The binder covered a patch of strands and adjoining loops on a YegP family protein from Apibacter, a surface where arginines lie among aromatic and aliphatic side chains. The target sequence used may be one domain of that protein.

Target sequence: MKHSNNIEKFYFEIYKDEDDVSSSNDRFYFKLKDEDGNSYIRSRPHIHKTNCLKELKSVLRNSKNRERFIIEQPFDNTWRVYLKAGNGEKIANSPCFGTEKDAKNFIKDLKSLSLETLVIDKTE

Starting design, an 88-residue minibinder: MKKVIPEKDQKELEEMISKIKTEEDFEKVKKEIKRQLDKALKEALEEGDEEMVAKTLKVIWYLINAKEDFENNGLVLGLKGLLKVVNQ

Structure prediction before any mutation:
């Protein structure tokens, strides 16, 4: 079956923010999900889908470089992973983890991402 | 210096945040912040103010993170952090 082995891996979704009451303010995002629908990494907002897609590819490239991951502690008992592009900009972030160890393990899991990672575009 | 959210509105938002007790309260405050950010973004786009567009998108990113922090941990500190970013 074409989707059985991919079910055990991460995949990206591209989506729009549909809470906007103004049609001129559509914003595009991507997020990384597992088969259970848990979200693991998400983009910053983009006005244009083409830039969102370019940044998704940037995430794939930069996720191979451990130095591009930054672990921050925004609150007590809360750890968040950011991914940086080569220009130093933060381009995606993780949900919060309860320990720094969990954040570090998350970074290791992201090294499996590749250009072959499935992308589902929900904006079409 | 033009701010993403004017200081008067920031003070109003600070008061609203201090009164959050329930998920319903959080959603009302989040919706009002989103309304103000959507307005700021629209105005910045119409004026061609690329710096203000970038600043507003950054604050929107903070709002999204604040929503997750509240849902997962019951914490309103993300909204307070958002207001600090607005003051840059």
């Amino acid at each position: 079956m074409k989707h059985s082995n991919n079910i055990e891996k991460f995949y990206f979704e591209i989506y729009k923010d549909e809470d906007d009451v103004s049609s001129s303010n559509d914003r595009f995002y991507f997020k990384l999900k597992d088969e259970d629908g848990n979200s693991y990494i998400r983009s910053r907002p983009h006005i244009h889908k083409t830039n969102c897609l370019k940044e998704l590819k940037s995430v794939l490239r930069n996720s191979k470089n451990r130095e591009r991951f930054i672990i921050e502690q925004p609150f007590d008992n809360t750890w968040r992973v950011y991914l940086k592009a080569g220009n130093g900009e933060k381009i995606a972030n993780s949900p919060c983890f309860g320990t720094e160890k969990d954040a570090k393990n998350f970074i290791k899991d992201l090294k499996s991402l590749s250009l072959e990672t499935l992308v589902i575009d929900k904006t079409e | 210096m033009k701010k993403v959210i004017p200081e008067k509105d920031q003070k109003e938002l600070e008061e609203m945040i201090s009164k959050i007790k329930t998920e319903e309260d959080f959603e009302k405050v989040k919706k009002e912040i989103k309304r103000q950010l959507d307005k700021a973004l629209k105005e910045a786009l119409e004026e061609g103010d690329e710096e203000m567009v970038a600043k507003t998108l950054k604050v929107i990113w903070y709002l999204i993170n604040a929503k997750e922090d509240f849902e997962n941990n019951g914490l309103v500190l993300g909204l307070k952090g958002l207001l600090k970013v607005v003051n840059q």

At the start, the binder's helix 2 faced target Asp17, Asp19 and Arg27. Helix 3 crossed the patch, setting binder Trp61 against target Arg44, Pro45, Tyr82 and Lys90 through Asn93, while helix 4 rested on target Phe75. All structures and binding outcomes here came from computational prediction, and none was measured.

## Variant 1: E68Y

E68Y, in helix 3, ranked worse than the starting design. Binder Glu68 had formed a salt bridge with target Arg42, which a neutral tyrosine cannot do. The variant could not be placed reliably on the target, so the lost charge pair was only a possible cause.

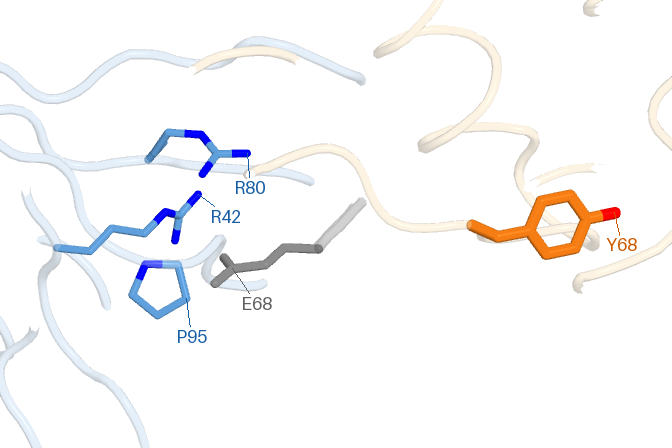
E68Y laid onto the earlier pose near target Arg42, Arg80 and Pro95, with the old side chain gray, the new one orange and target residues blue. Each close-up shows one of several predicted models, with close polar atoms joined by dashes; the text counts only contacts that most of the models share.

## Variant 2: L57R+L77F

L57R+L77F was predicted to diminish binding greatly. Binder Leu57, in helix 3, had lain against target Pro45 and Ile47, and binder Leu77, in helix 4, against target Phe75. A charged arginine seemed ill suited to the first of these nonpolar spots, but no dependable pose emerged and the two effects could not be separated.

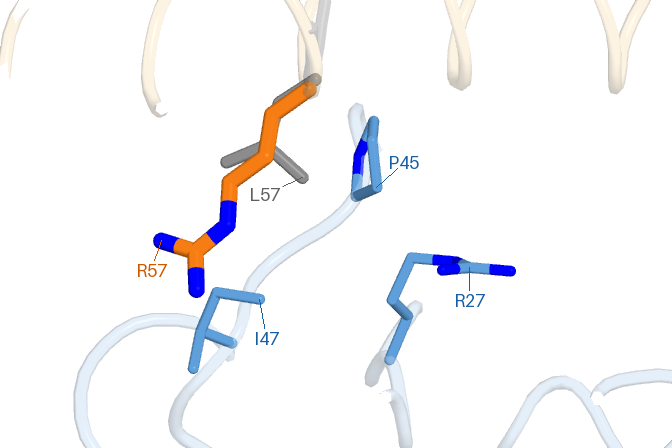
L57R overlaid on the earlier pose, with target Arg27, Pro45 and Ile47.

## Variant 3: D38Y

With D38Y in helix 2, the design ranked far worse. Binder Asp38, although close to the like charge of target Asp20, had made a salt bridge with target Arg27 and a backbone hydrogen bond with target Asn25. The variant's placement was uncertain, but trading a small acid for a bulky ring plausibly broke up this polar arrangement.

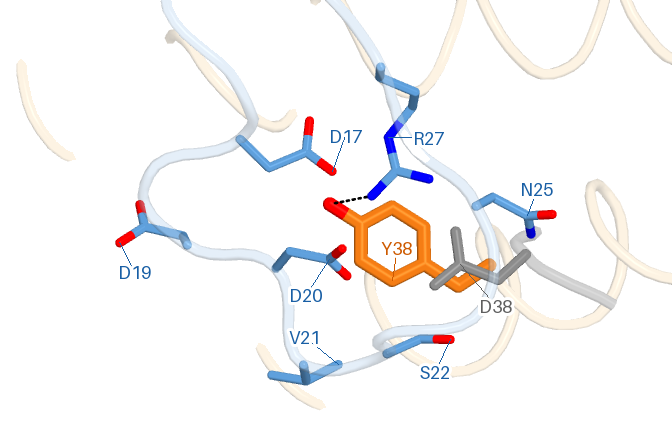
D38Y among target Asp17, Asp19, Asp20, Asn25 and Arg27.

## Variant 4: K34F+E68L

K34F+E68L left the ranking essentially unchanged and was not kept. In helix 2, binder Phe34 leaned on target Arg27, whereas the lysine had paired with target Asp17 while sitting near that arginine's like charge. Binder Leu68 lost the bridge to target Arg42 and found no stable partner. Binder Asn65 and Asp69 also lost polar links to target Arg42 and Arg80, respectively. New hydrogen bonds from binder Asp38 to target Ser24 and Asn25 may have helped offset these losses.

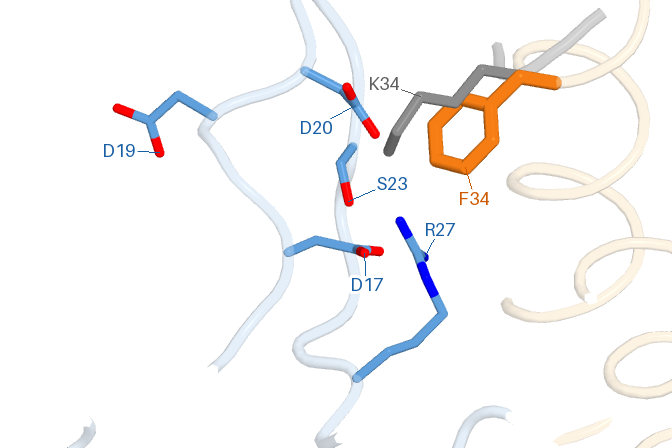
K34F beside target Asp17, Asp19 and Arg27.

## Variant 5: L57Y

The L57Y variant ranked worse than the running best, still the starting design. It gave no trustworthy pose. Tyrosine is larger and more polar than leucine, and may have fitted poorly where binder Leu57 had met target Pro45 and Ile47.

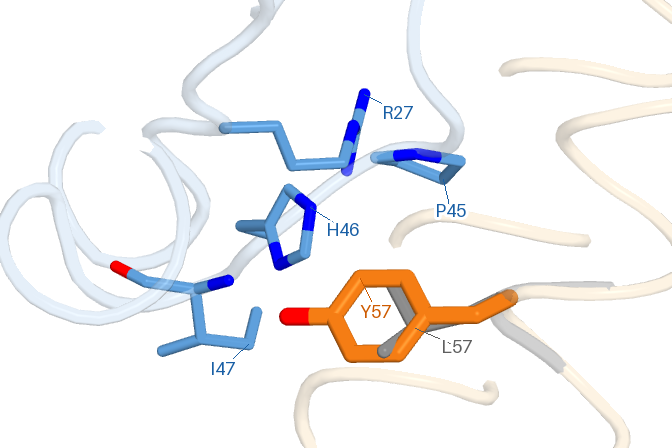
L57Y superimposed on the earlier pose, near target Pro45, His46 and Ile47.

## Variant 6: L57Q

Predicted binding diminished sharply with L57Q. Again the binder's position was unresolved. Glutamine is close to leucine in size, which suggested that target Pro45 and Ile47 favored a nonpolar partner and that bulk alone did not explain the results here.

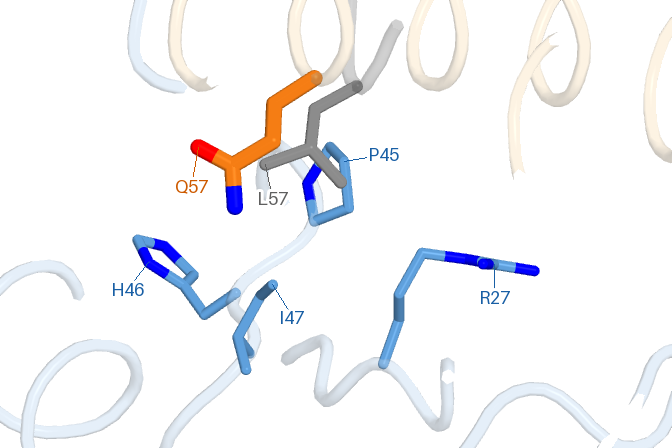
L57Q with target Arg27, Pro45, His46 and Ile47.

## Variant 7: L79I

L79I, in helix 4, ranked far better and became the running best. Neither side chain touched the target consistently. Elsewhere, binder Lys30 gained a salt bridge with target Asp19, and binder Lys80 settled against target Phe75 as binder Asp69 left it. The benefit was presumably indirect: isoleucine branches closer to the backbone and may have altered how the binder's helices sat together.

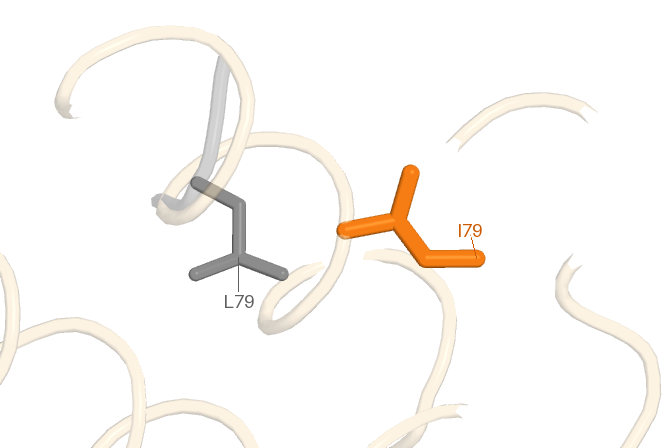
L79I with the old binder laid onto the new pose and no target residue near enough to draw.

## Variant 8: L77F

The modelled interface deteriorated badly when L77F was added to the L79I design. Binder Phe77 still met target Phe75, as the leucine had. Binder Lys34 replaced Lys30 in pairing with target Asp19, and binder Trp61 lost touch with target Tyr82. The larger ring may have nudged the whole binder out of position.

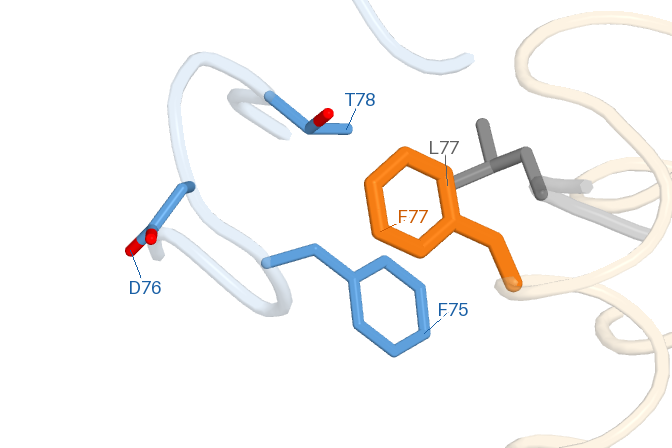
L77F next to target Phe75, Asp76 and Thr78.

## Variant 9: P6S+I79L

P6S+I79L ranked far worse. Neither binder position, 6 in a loop or 79 in helix 4, held a lasting target contact before or after. Binder Lys80 came away from target Phe75, although binder Glu68 gained contacts with target Arg80 and Pro95. Undoing L79I was a likely cause, but P6S could have contributed.

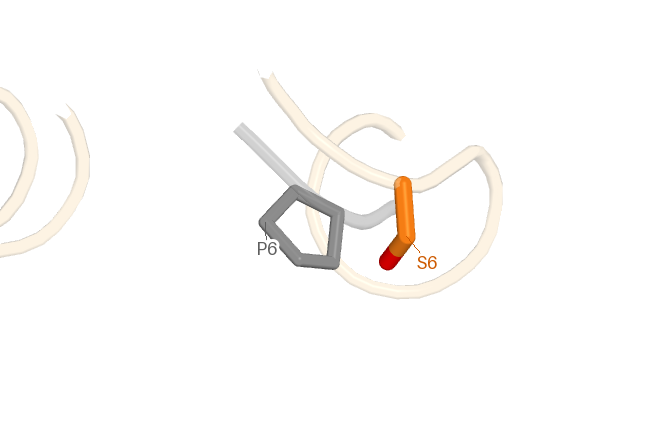
P6S, with no target residue close enough to show.

## Variant 10: N65Y

N65Y, in helix 3, was predicted to diminish binding substantially. Binder Asn65 had hydrogen bonded to target Arg42 and Asn93 while lying against target Arg80. Tyrosine kept the last two interactions but not the first. Binder Trp61 also parted from target Tyr82, and binder Ile64 from target Arg42, suggesting that the ring disturbed its neighbors.

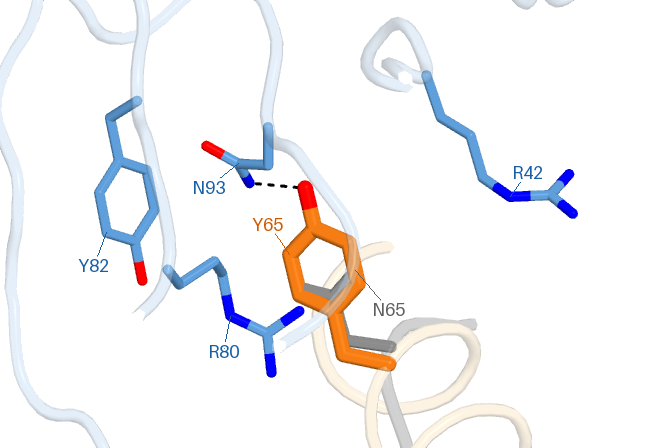
N65Y amid target Arg42, Arg80, Tyr82 and Asn93.

## Variant 11: K80V

After K80V in helix 4, the modelled interface deteriorated. Valine preserved the lysine's contact with target Phe75, binder Val76 joined it there, and binder Leu77 reached target Thr78. These added contacts did not explain the decline.

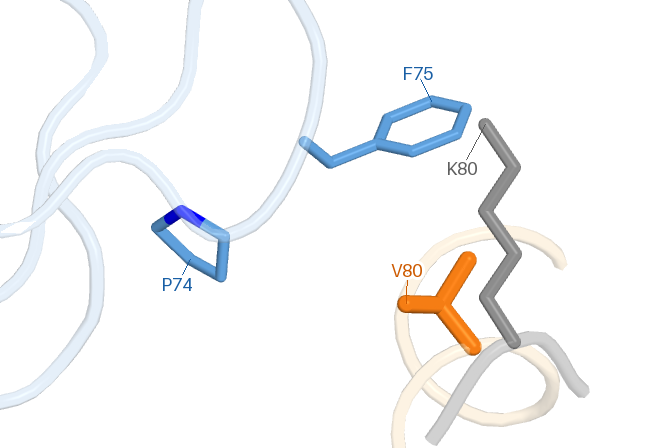
K80V beside target Pro74 and Phe75.

## Variant 12: D38G+N72F

The pair D38G+N72F ranked far worse. Binder Gly38 only grazed target Asn25, and the salt bridge to target Arg27 was gone. In helix 3, binder Phe72 lost the asparagine's faint contact with target Pro95. Binder Lys30 and Lys34 also gave up contacts with target Asp19. Glycine may have loosened helix 2 besides removing its charge, though neither mutation was tried alone.

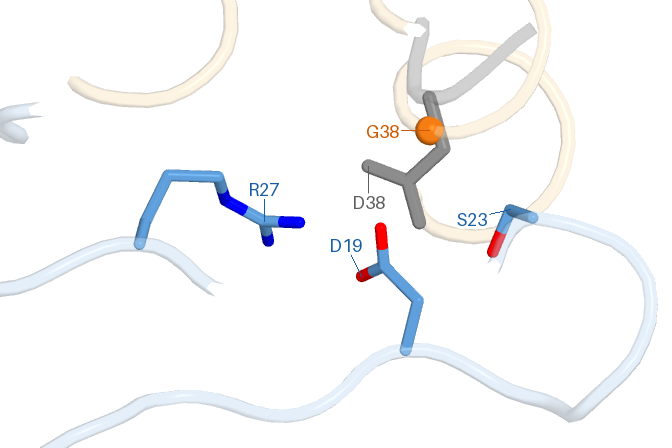
D38G near target Asp19, Ser23 and Arg27.

## Variant 13: I64N+E68W

I64N+E68W, both in helix 3, was predicted to boost binding greatly, and the pair joined L79I in the running best. Binder Ile64 had lain against target Tyr29 and Arg42, whereas Asn64 hydrogen bonded to that tyrosine. Binder Trp68 exchanged the glutamate's salt bridge for broad contact with target Ser39, Tyr40, Ile41, Arg42, Ser94 and Pro95. Together these gains apparently outweighed the lost bridge and the lost links from binder Trp61 to target Tyr82 and from binder Asn65 to target Arg42.

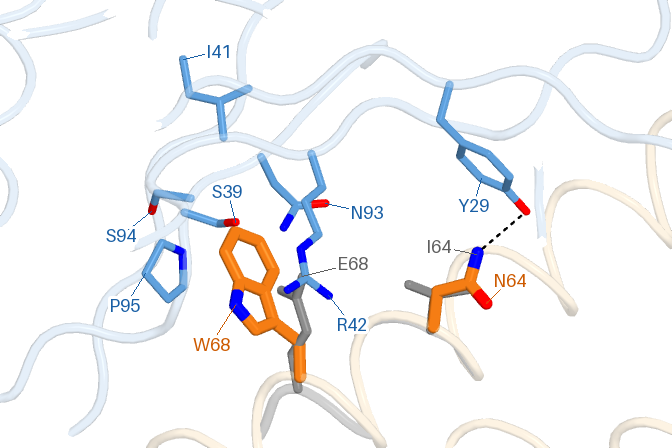
I64N+E68W with target Tyr29, Ser39, Ile41, Arg42, Ser94 and Pro95.

## Variant 14: W68E

The reversion W68E ranked far worse. Binder Glu68 regained its salt bridge with target Arg42, and binder Trp61 and Asn65 recovered their former contacts, but the wider surface under the indole was vacated. Because binder Asn64 stayed, this isolated Trp68 as important in that background. Tyrosine had ranked worse here in the starting design, so the advantage probably depended on the indole's shape or the accompanying mutations, beyond aromatic character alone.

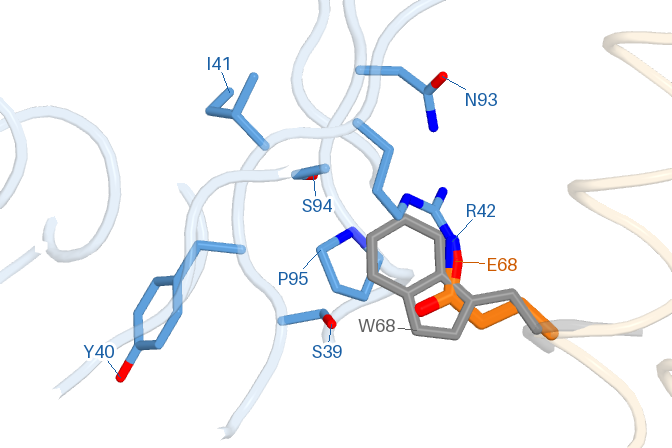
W68E facing target Ser39, Tyr40, Ile41, Arg42, Ser94 and Pro95.

## Variant 15: K80F

With K80F, predicted binding diminished steeply. Binder Lys80 had rested on target Phe75, and no reliable pose was found for the phenylalanine variant. Taken with K80V, this hinted that a flexible chain with a charged tip suited the site better than a purely hydrophobic group.

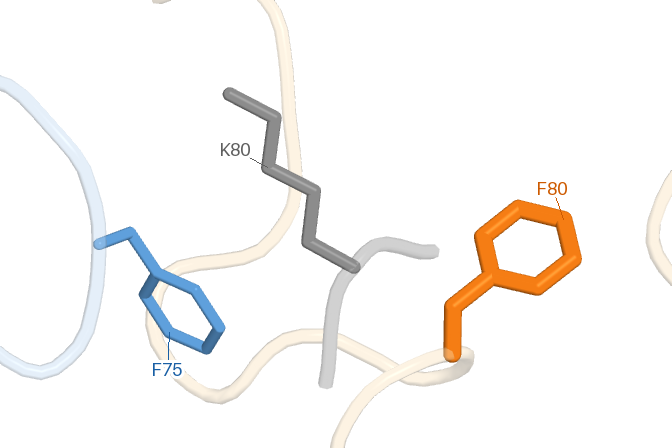
K80F laid onto the earlier pose beside target Phe75.

## Variant 16: L77S

L77S caused the modelled interface to deteriorate. In the running best, binder Leu77 touched target Phe75 and Cys96, but serine reached only the former. Binder Lys80 also slipped off target Phe75, and binder Trp61 lost packing against target Ser43 and Asn93. A small polar side chain probably supported helix 4 less well.

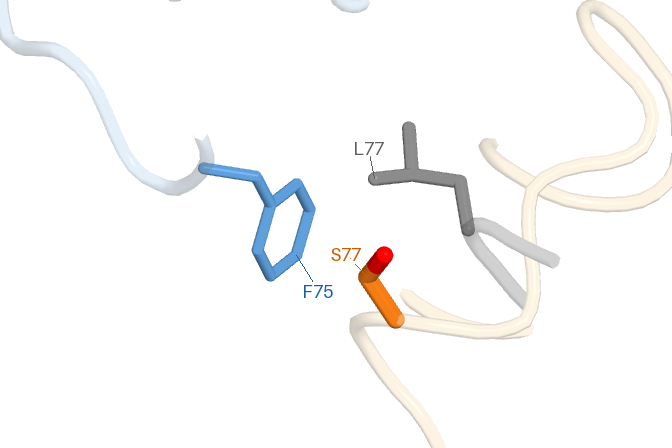
L77S near target Phe75, with the old binder laid onto the new pose.

## Variant 17: K84L

K84L, in helix 4, ranked far worse. Neither residue engaged the target steadily, and the only contact lost was between binder Trp61 and target Ser43. That left so large a drop unexplained.

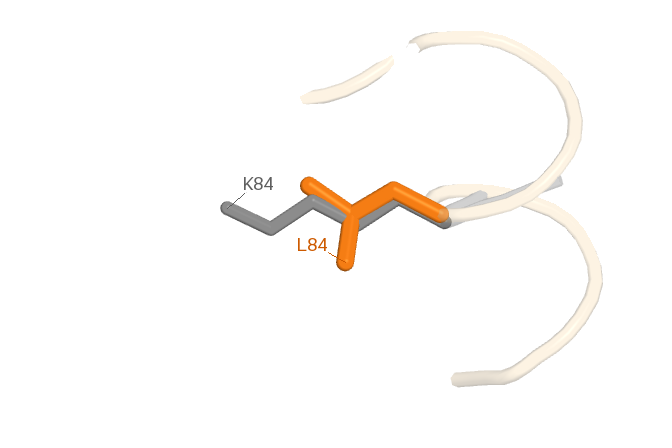
K84L, with no target residue within drawing range.

## The final design and what the target favors

The best design overall was variant 13, which carried I64N+E68W+L79I. It ranked far better than the start, and its interface was predicted with confidence.

Final sequence: MKKVIPEKDQKELEEMISKIKTEEDFEKVKKEIKRQLDKALKEALEEGDEEMVAKTLKVIWYLNNAKWDFENNGLVLGIKGLLKVVNQ

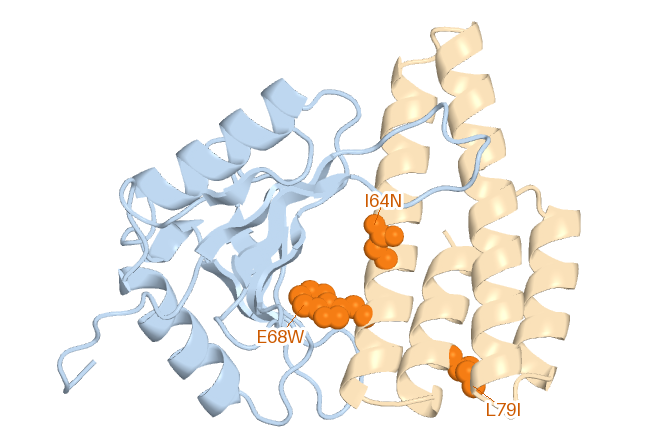
The whole final complex, with the target pale blue, the binder pale orange and the side chains changed from the start as orange spheres.

The predictions favored an interface centered on two tryptophans in binder helix 3. Trp61, never mutated, lay against target Ser43 through Pro45 and Lys90 through Asn93. Trp68 covered target Ser39 through Arg42, Ser94 and Pro95, and outranked a salt-bridging glutamate. Around them sat compact polar binder residues: Asn64 bonded to target Tyr29, Asn65 to target Asn93, and Asp69 to target Arg80. Of these, only Asn65 was tested by a single mutation, and it was strongly preferred to tyrosine.

On the flanks, the predictions favored leucine at binder position 57, against target Pro45 and Ile47, and at position 77, against target Phe75 and Cys96. They also preferred binder Lys80 on target Phe75 and an acidic binder Asp38 opposite target Arg27. Binder Lys34 paired with target Asp17 and Asp19, though its replacement was tolerated in one double mutant.

The changes to avoid in the binder, by these predictions, were polar, charged or bulky residues at 57, serine or phenylalanine at 77, hydrophobic replacements at 80, and loss of the acid at 38. Binder Ile79 and Lys84 were each strongly favored over leucine without steady target contact, so positions outside the interface could not be assumed free to change.